Interviewer: What surface does the binder cover on this target, a DinB-like domain-containing protein from Paenibacillus?

Designer: A helical face rich in aromatic rings and histidines, with scattered acidic groups and flanking loops. The structures and effects on binding are all computed estimates, untested by experiment.

Interviewer: The target sequence is MSEIIESKDQLLEQFSEWISCVKKLNEYGEDVWNEEIAEGKWSLREIVSHMMLWDKYFFETAIEKIYKEEKLTITHQDFDEFNDKAKEYGKRTSIEELGEQSIDIREQIIQHIRKLSEEAYLASYMDSGEPFHIPQYLQDFIWHDQHHMGQLNDFIERH

The starting minibinder is RERSLREELAELRRRLREYIEEFERLLEEARNDPDDDRIQDRLPFALMQIRQYARAIKAIEEEL

In silico complex, binder last:
């Protein structure tokens, strides 16, 4: 019996769970989206914006580039500065737009990765000066998704 | 090709050391304030960066 690293299809299925989560969140109105998910924590709106903008960043700098066979443009990001900008974006963007953008960008990432050859999917990319490996990226962001979805599920159960 | 890989390996190792030091600073901050949400949000991304660099280094080492 071989030990199996999760397949591309298995990772993409897990990665898509955020889309289902956002579709459920779209059933709630402005008051719910503006509420802190727990005392002193980010609001639902801020979490969705945070997730969407990190997806957009990696799509534009890495995933789309790999698909087009172009040089990756990943740069070092200050986490706190990026997240502050993501929260500001969430404040000025309608919940309808945030939900739509979140679903669209995650779907784009999934479809682009699904279309890659196995070689392109498994490659280690270093041409931007920042390393990037798609399976590791998926594993890391699935963990990140699960953290926030756990918070959001608890929040929604109270509503 | 081999010389270019060794130069890339050296740069990756240097950056990995910097990211490990940053992770250690975050752990020290977490020890001092374990419930600080800013630190709890930063730790996963710092670890992700370390893992990406470590994987890249291993891939080059296997080619050499």
């Amino acid at each position: 019996m071989s030990e199996i690293i999760e397949s591309k299809d298995q990772l993409l299925e897990q990665f898509s769970e955020w889309i289902s989560c956002v579709k459920k969140l779209n059933e709630y109105g402005e008051d719910v989206w503006n509420e802190e998910i727990a005392e002193g924590k980010w609001s639902l709106r801020e979490i969705v914006s945070h997730m969407m903008l990190w997806d957009k960043y990696f799509f534009e700098t890495a995933i789309e580039k790999i698909y087009k066979e172009e040089k990756l443009t990943i740069t070092h990001q200050d986490f706190d500065e990026f997240n502050d900008k993501a929260k500001e974006y969430g404040k000025r963007t309608s919940i309808e737009e945030l939900g739509e953008q979140s679903i669209d960008i995650r779907e784009q990432i999934i479809q682009h990765i699904r279309k890659l050859s196995e070689e392109a999917y498994l490659a280690s990319y270093m041409d931007s000066g920042e390393p990037f490996h798609i399976p590791q990226y998926l594993q890391d962001f699935i963990w990140h998704d699960q953290h926030h979805m756990g918070q959001l599920n608890d929040f929604i159960e109270r509503h | 090709r081999e010389r270019s890989l060794r130069e890339e390996l050296a740069e990756l190792r240097r950056r990995l050391r910097e990211y490990i030091e940053e992770f250690e600073r975050l752990l020290e901050e977490a020890r001092n304030d374990p419930d600080d949400d800013r630190i709890q949000d930063r730790l996963p991304f710092a670890l992700m960066q370390i893992r990406q660099y470590a994987r890249a280094i291993k891939a080059i080492e296997e080619e050499l």

Where do they meet?

Designer: Mostly along the binder's second helix. Binder Phe45 sits among target Trp54, Phe79 and Phe141, while binder Asp37, Arg42 and Arg51 form salt bridges with target Lys41, Asp80 and Asp140, respectively. Edits always refer to the binder, and each mutant is compared with the current lead, initially this design.

Interviewer: Do p.Asp41Tyr and p.Met48Arg, both in that helix, compromise recognition of the target?

Designer: Yes, predicted recognition suffers. Asp41 grazes target Trp42 and His147, and Met48 rests against target Asp140 and Phe141. The mutant cannot be placed reliably, so no new contacts explain the loss.

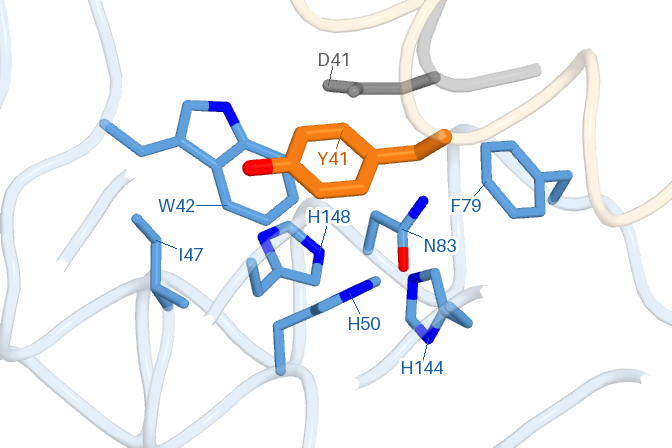
The p.Asp41Tyr edit near target Trp42, His50 and His148, with the old side chain gray, the new one orange and target residues blue. Dashes in these pictures mark polar contacts in a single prediction; only those that persist from model to model count as bonds in the text.

Interviewer: Suppose p.Asp41Glu were present alone. Would this become a poorer binder?

Designer: No, a far better one in the predictions, and it becomes the current lead. Glutamate lies against target Trp42 and hydrogen-bonds to target His148, so its extra methylene probably provides reach that aspartate lacks. Binder Asp37 also gains a bond to that tryptophan's backbone.

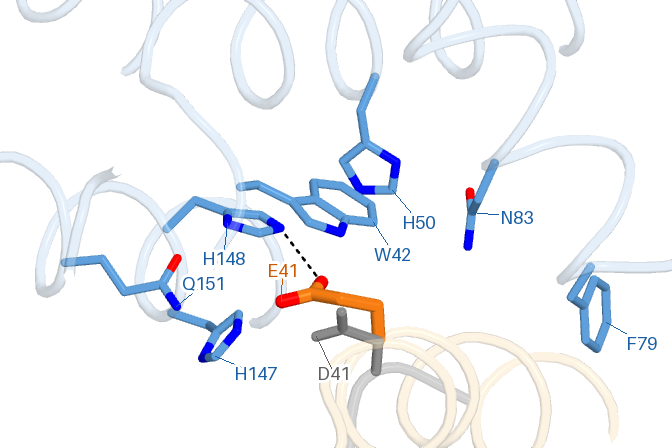
The p.Asp41Glu edit near target Trp42, His147 and His148.

Interviewer: Say whether p.Asp37Glu with p.Leu47Phe hurts or helps binding.

Designer: The pair is predicted to hurt. Position 47 touches target Trp143 either way, but the longer acid at 37 loses the salt bridge to target Lys41. That may be the cost, though neither edit is isolated.

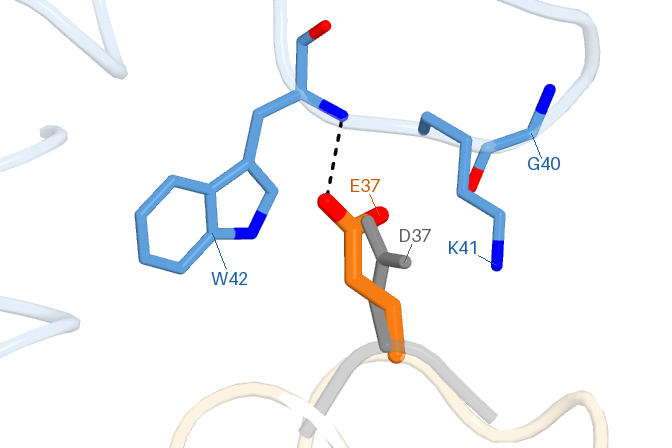
The p.Asp37Glu edit beside target Lys41 and Trp42.

Interviewer: Do p.Pro44Phe and p.Arg55Val weaken binding?

Designer: No, they strengthen predicted binding, and both enter the current lead. Phe44 keeps proline's contacts with target Trp143 and His144 and adds Asp140 and Phe141. Val55 gives up arginine's hydrogen bonds to the target's N-terminal segment and Gln136, but lies against target His133 and Gln136. A ring plausibly suits the aromatic patch, though the edits share the credit.

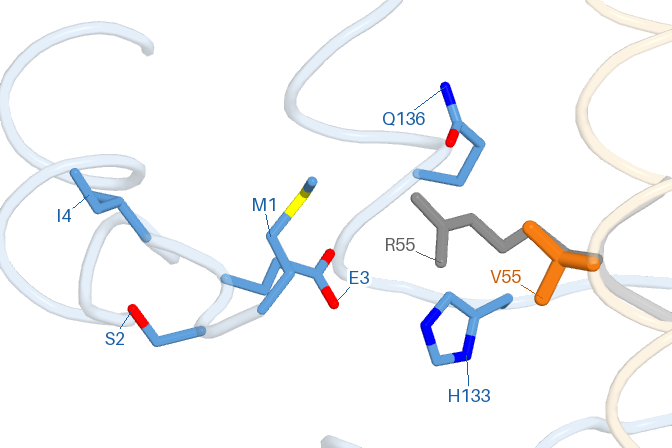
The p.Arg55Val edit near target His133, Gln136 and the N-terminal residues.

Interviewer: What does p.Arg38Tyr do to affinity?

Designer: It leaves predicted affinity about level, so Arg38 stays. Tyrosine trades the salt bridge with target Asp80 for broader contact and hydrogen bonds to target Asp84 and Lys87, apparently an even exchange.

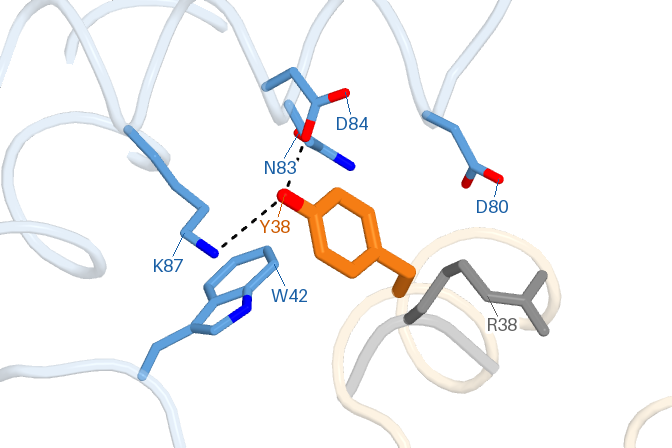
The p.Arg38Tyr edit near target Asp80, Asp84 and Lys87.

Interviewer: What would you expect from p.Tyr19His, p.Arg51Gln and p.Tyr53Met?

Designer: Probably little change in binding, and none is kept. Position 19, in the first helix, loses its faint contacts. Gln51 replaces the salt bridge to target Asp140 with a hydrogen bond, while Met53 keeps touching target Pro131 but drops the bond to Glu130. Neither that charge nor that hydroxyl seems essential.

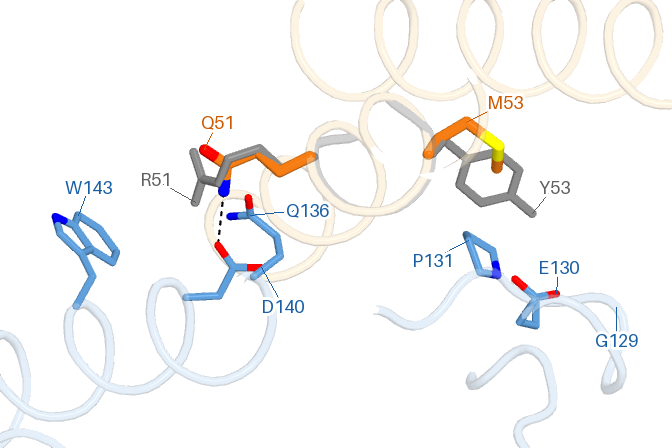
The p.Arg51Gln and p.Tyr53Met edits near target Glu130, Pro131, Gln136 and Asp140.

Interviewer: Do p.Glu41His and p.Arg51Leu compromise recognition?

Designer: Yes, modeled recognition is poorer. In the current lead, Glu41 hydrogen-bonds to target His50, His144 and His148; histidine misses His144. Leu51 still touches target Gln136 but has no polar group for Asp140. Either loss could matter.

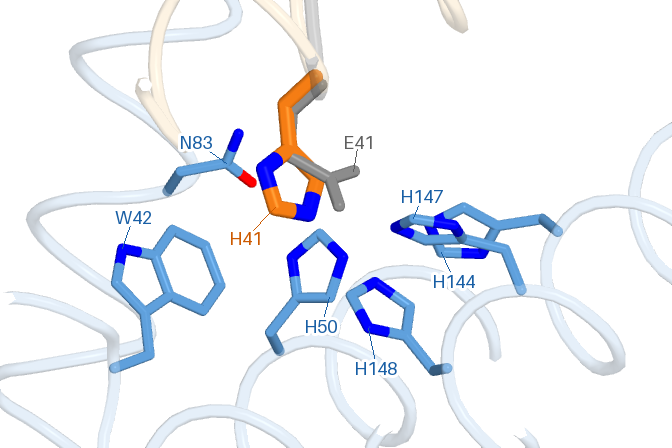
The p.Glu41His edit among target His50, His144 and His148.

Interviewer: Suppose p.Leu12Tyr, p.Asp37Glu and p.Glu41Ala were present. Would the binder be poorer?

Designer: Yes, it is predicted to be. Tyr12, in the first helix, makes fuller contact with target Met126. However, Glu37 exchanges its bonds to target Lys41 and Trp42 for one to Gln151, and Ala41 cannot bond to the target's histidines. Those polar losses may outweigh the added packing.

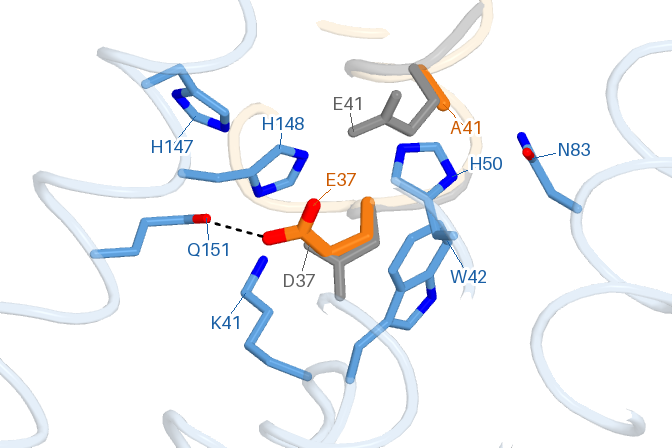
The p.Asp37Glu and p.Glu41Ala edits near target Lys41, Trp42, His50 and Gln151.

Interviewer: Say whether p.Leu12Ala, p.Gln49Phe and p.Tyr53Phe hurt or help.

Designer: Neither, by prediction, so the current lead stands. Position 12 still just brushes target Met126, and 49 still meets target Phe79. Phe53 loses the bond to target Glu130 but touches Met126 as well as Pro131, perhaps compensating.

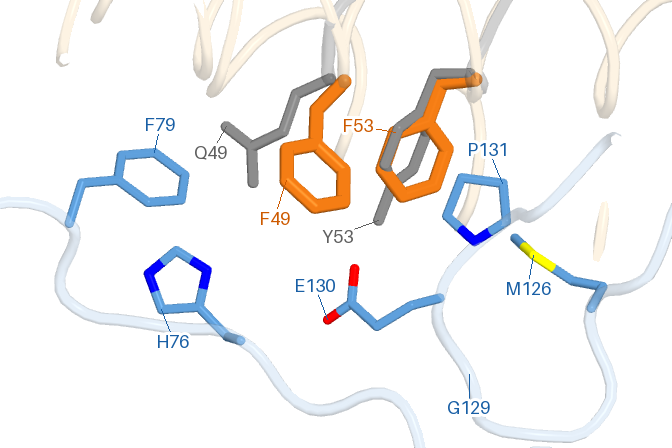
The p.Tyr53Phe and p.Gln49Phe edits near target Phe79, Met126, Glu130 and Pro131.

Interviewer: Do p.Asp36Val, p.Asp37Phe and p.Phe44Asp weaken binding?

Designer: Yes, in the predictions they do. Val36, in the binder's loop, loses a glancing contact with target Lys41. Phe37 finds target Ile47, His148 and Gln151 but forfeits aspartate's salt bridge and backbone bond. Asp44 bonds to target His147 while leaving Asp140, Phe141 and His144. Swapping acid and ring may suit neither site.

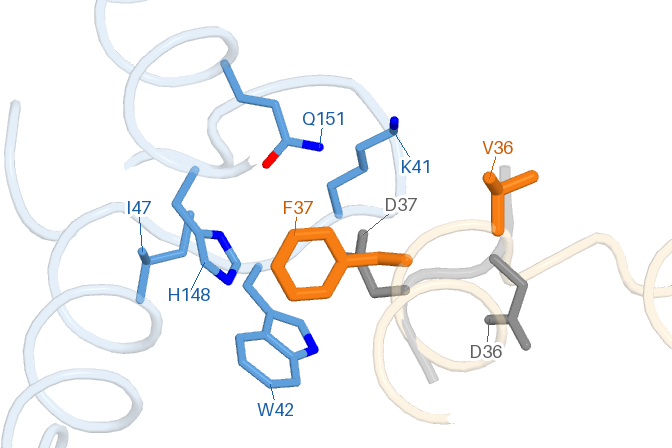
The p.Asp37Phe and p.Asp36Val edits near target Lys41, Trp42 and Ile47.

Interviewer: What do p.Glu41Ser and p.Phe45Leu do to affinity?

Designer: Predicted affinity holds about steady, and neither is adopted. Leu45 preserves contact with target Trp54 and Phe79. Ser41 loses the histidine bonds but stays against target Trp42 and bonds to Asn83. That alternative partner may compensate, so glutamate is not indispensable.

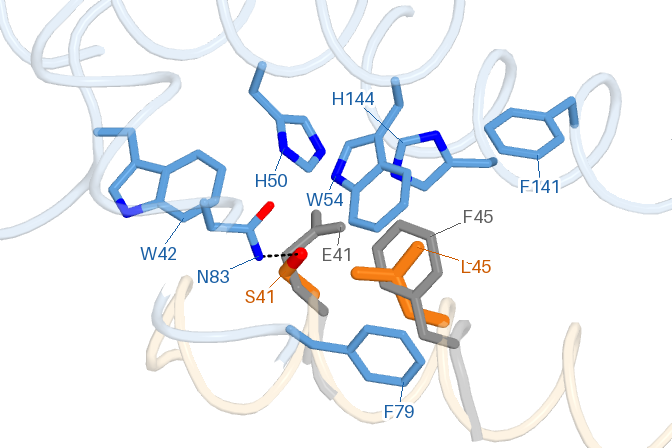
The p.Glu41Ser and p.Phe45Leu edits near target Trp42, Trp54, Phe79 and Asn83.

Interviewer: What would you expect from p.Glu8Gln, p.Tyr53Phe and p.Val55Leu?

Designer: Probably no real change in binding, leaving the current lead in place. Gln8, in the first helix, loosens contact with target Met126. Phe53 keeps target Pro131 without the Glu130 bond, and Leu55 covers target His133 and Gln136 as valine does. These outer positions look tolerant.

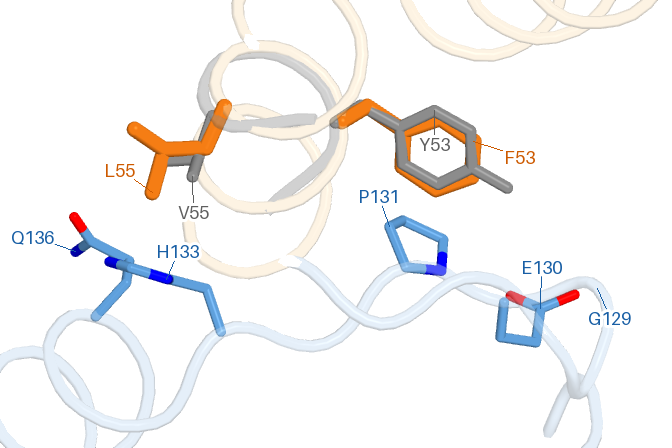
The p.Val55Leu and p.Tyr53Phe edits near target Pro131, His133 and Gln136.

Interviewer: Does p.Phe45Gln compromise recognition?

Designer: No, predicted recognition is about the same, and Phe45 stays. Glutamine keeps target Phe79 but loses Trp54, while neighboring binder contacts shift. Despite its aromatic surroundings, this position apparently needs no ring.

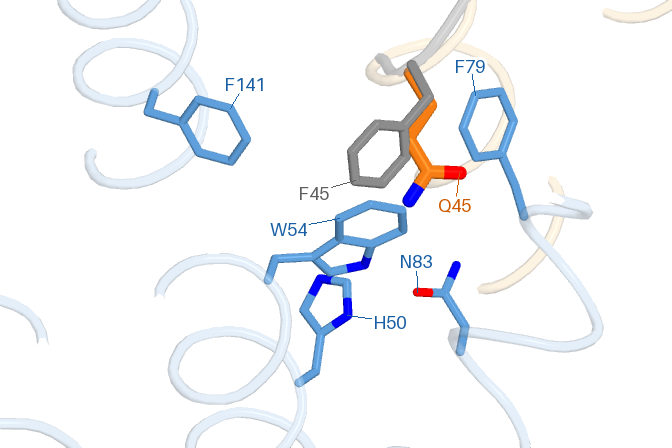
The p.Phe45Gln edit near target Trp54, Phe79 and Phe141.

Interviewer: Suppose p.Ala56Val were present. Would the binder be poorer?

Designer: No, it is modeled as about as good, and is not kept. Valine adds target Ser124 to alanine's Met126 and Pro131. The loop seems to accept extra bulk without rewarding it.

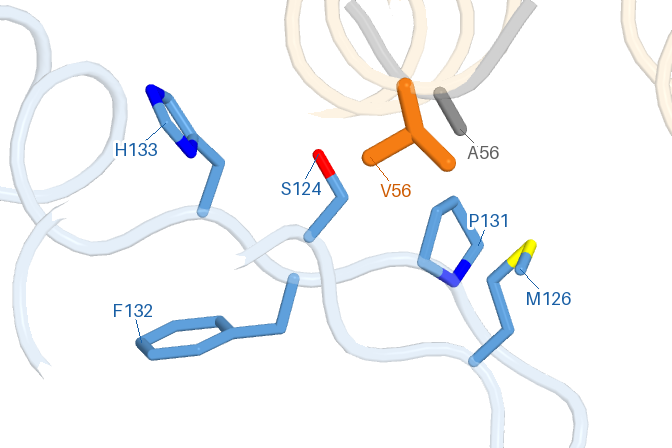
The p.Ala56Val edit near target Ser124, Met126 and Pro131.

Interviewer: Say whether p.Arg42Lys, p.Phe45Tyr and p.Gln49Arg hurt or help.

Designer: Neither is predicted, so nothing carries forward. Lys42 preserves the salt bridge to target Asp80 but leaves Phe79. Tyr45 adds a hydrogen bond to target Trp54 and touches His50 and Phe141, while Arg49 trades target Phe79 for a bond to His76. New bonds may merely repay the cost of displacing water.

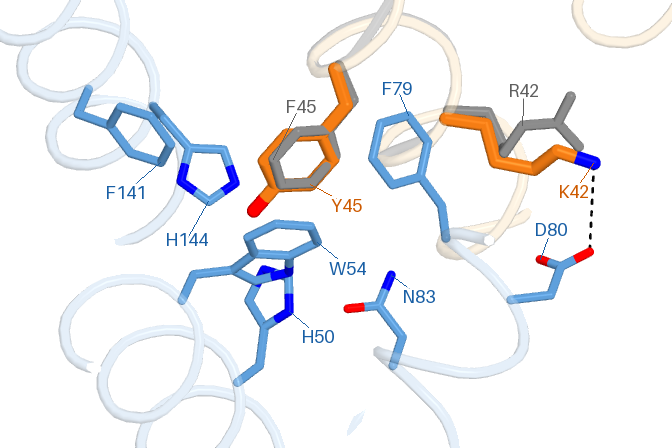
The p.Phe45Tyr and p.Arg42Lys edits near target Trp54, Phe79 and Asp80.

Interviewer: Do p.Asp37Phe, p.Gln40Tyr and p.Phe44Arg weaken binding?

Designer: Yes, the predicted loss is large. Phe37 cannot form aspartate's bonds to target Lys41 and Trp42, and Tyr40 loses a light touch on target His147. Arg44 bonds to that histidine but abandons target Asp140, Phe141 and His144. Disturbing both sites together is a plausible cause.

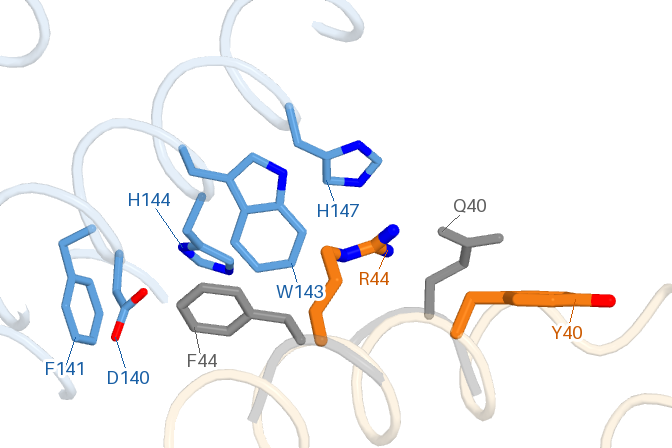
The p.Phe44Arg and p.Gln40Tyr edits near target Phe141, Trp143 and His147.

Interviewer: What does p.Glu41Leu alone do to affinity?

Designer: It reduces predicted affinity. Leucine touches target Trp42 and His50 but offers no side-chain hydrogen bonds, and binder Asp37 loses its hold on that tryptophan. Nonpolar contact alone appears insufficient here.

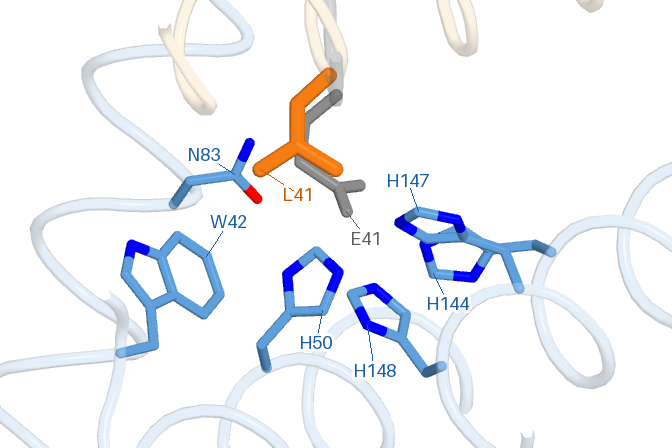
The p.Glu41Leu edit near target Trp42, His50 and His148.

Interviewer: What would you expect p.Glu41Arg to do to binding?

Designer: Probably weaken it. Arginine retains only target Trp42, and binder Asp37 again loses that residue. A long, positive side chain seems unable to replace glutamate's bonds to the target's histidines.

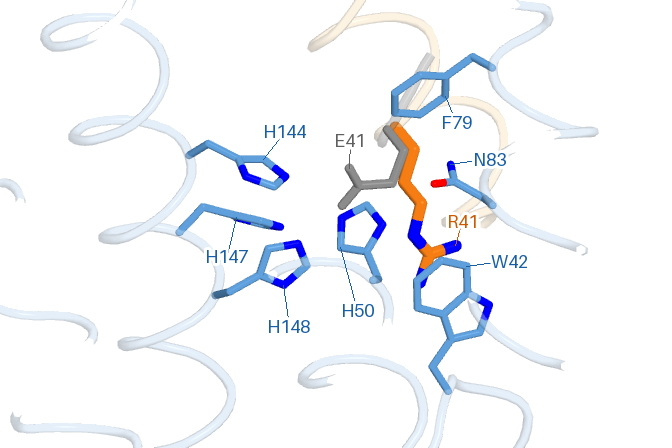
The p.Glu41Arg edit near target Trp42, His50, His144 and His148.

Interviewer: Do p.Met48Phe, p.Arg51His and p.Tyr53Phe compromise recognition?

Designer: No, predicted recognition improves, and all three are kept. Phe48 adds target Tyr137 to methionine's Phe58, Asp140 and Phe141. His51 replaces the salt bridge with hydrogen bonds to target Gln136 and Asp140. Phe53 keeps target Pro131 and drops the Glu130 bond. It also appears in mutants that change little, which points toward 48 or 51 without separating them.

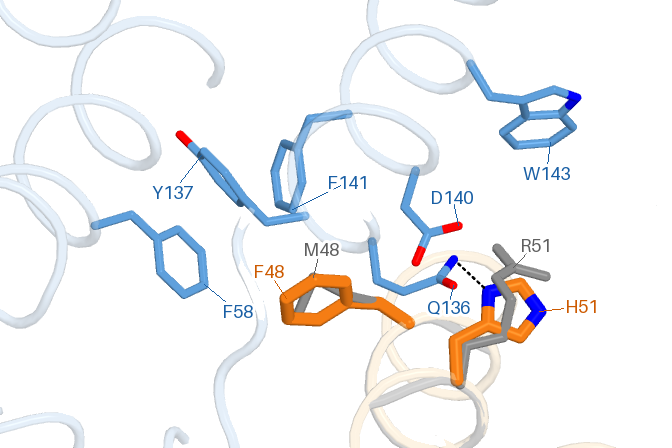
The p.Met48Phe and p.Arg51His edits near target Phe58, Gln136, Tyr137 and Asp140.

Interviewer: Which design comes out best overall?

Designer: That last mutant, predicted to bind far better than the start, with a confidently modeled interface. It carries p.Asp41Glu, p.Pro44Phe, p.Met48Phe, p.Arg51His, p.Tyr53Phe and p.Arg55Val.

Its sequence is RERSLREELAELRRRLREYIEEFERLLEEARNDPDDDRIQERLFFALFQIHQFAVAIKAIEEEL

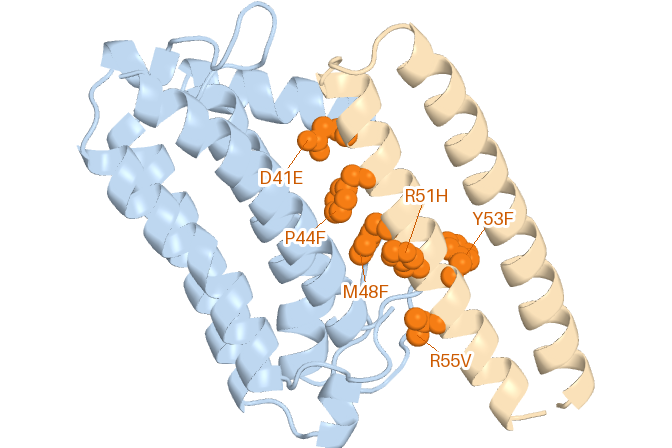
The final complex, with the target pale blue, the binder pale orange and side chains that differ from the start as orange spheres.

Interviewer: What does this target want from a binder?

Designer: The predictions favor a second helix with acids near its start and rings in its middle. The clearest case is binder Glu41, reaching target His50, His144 and His148, although serine is tolerated alongside Leu45. They also favor binder Asp37 against target Lys41 and Trp42, phenylalanines at 44 and 48 on the patch around target Phe141, and a hydrogen-bonding residue at 51 facing target Asp140. Those preferences rest on combined edits. Binder positions 38, 45, 53, 55 and 56 look more forgiving.

The predictions argue against leucine, arginine or the shorter aspartate at 41 and, less directly, against charge at 44 or giving up the salt bridge at 37. Extra contacts around the rim alone bring no clear predicted gain.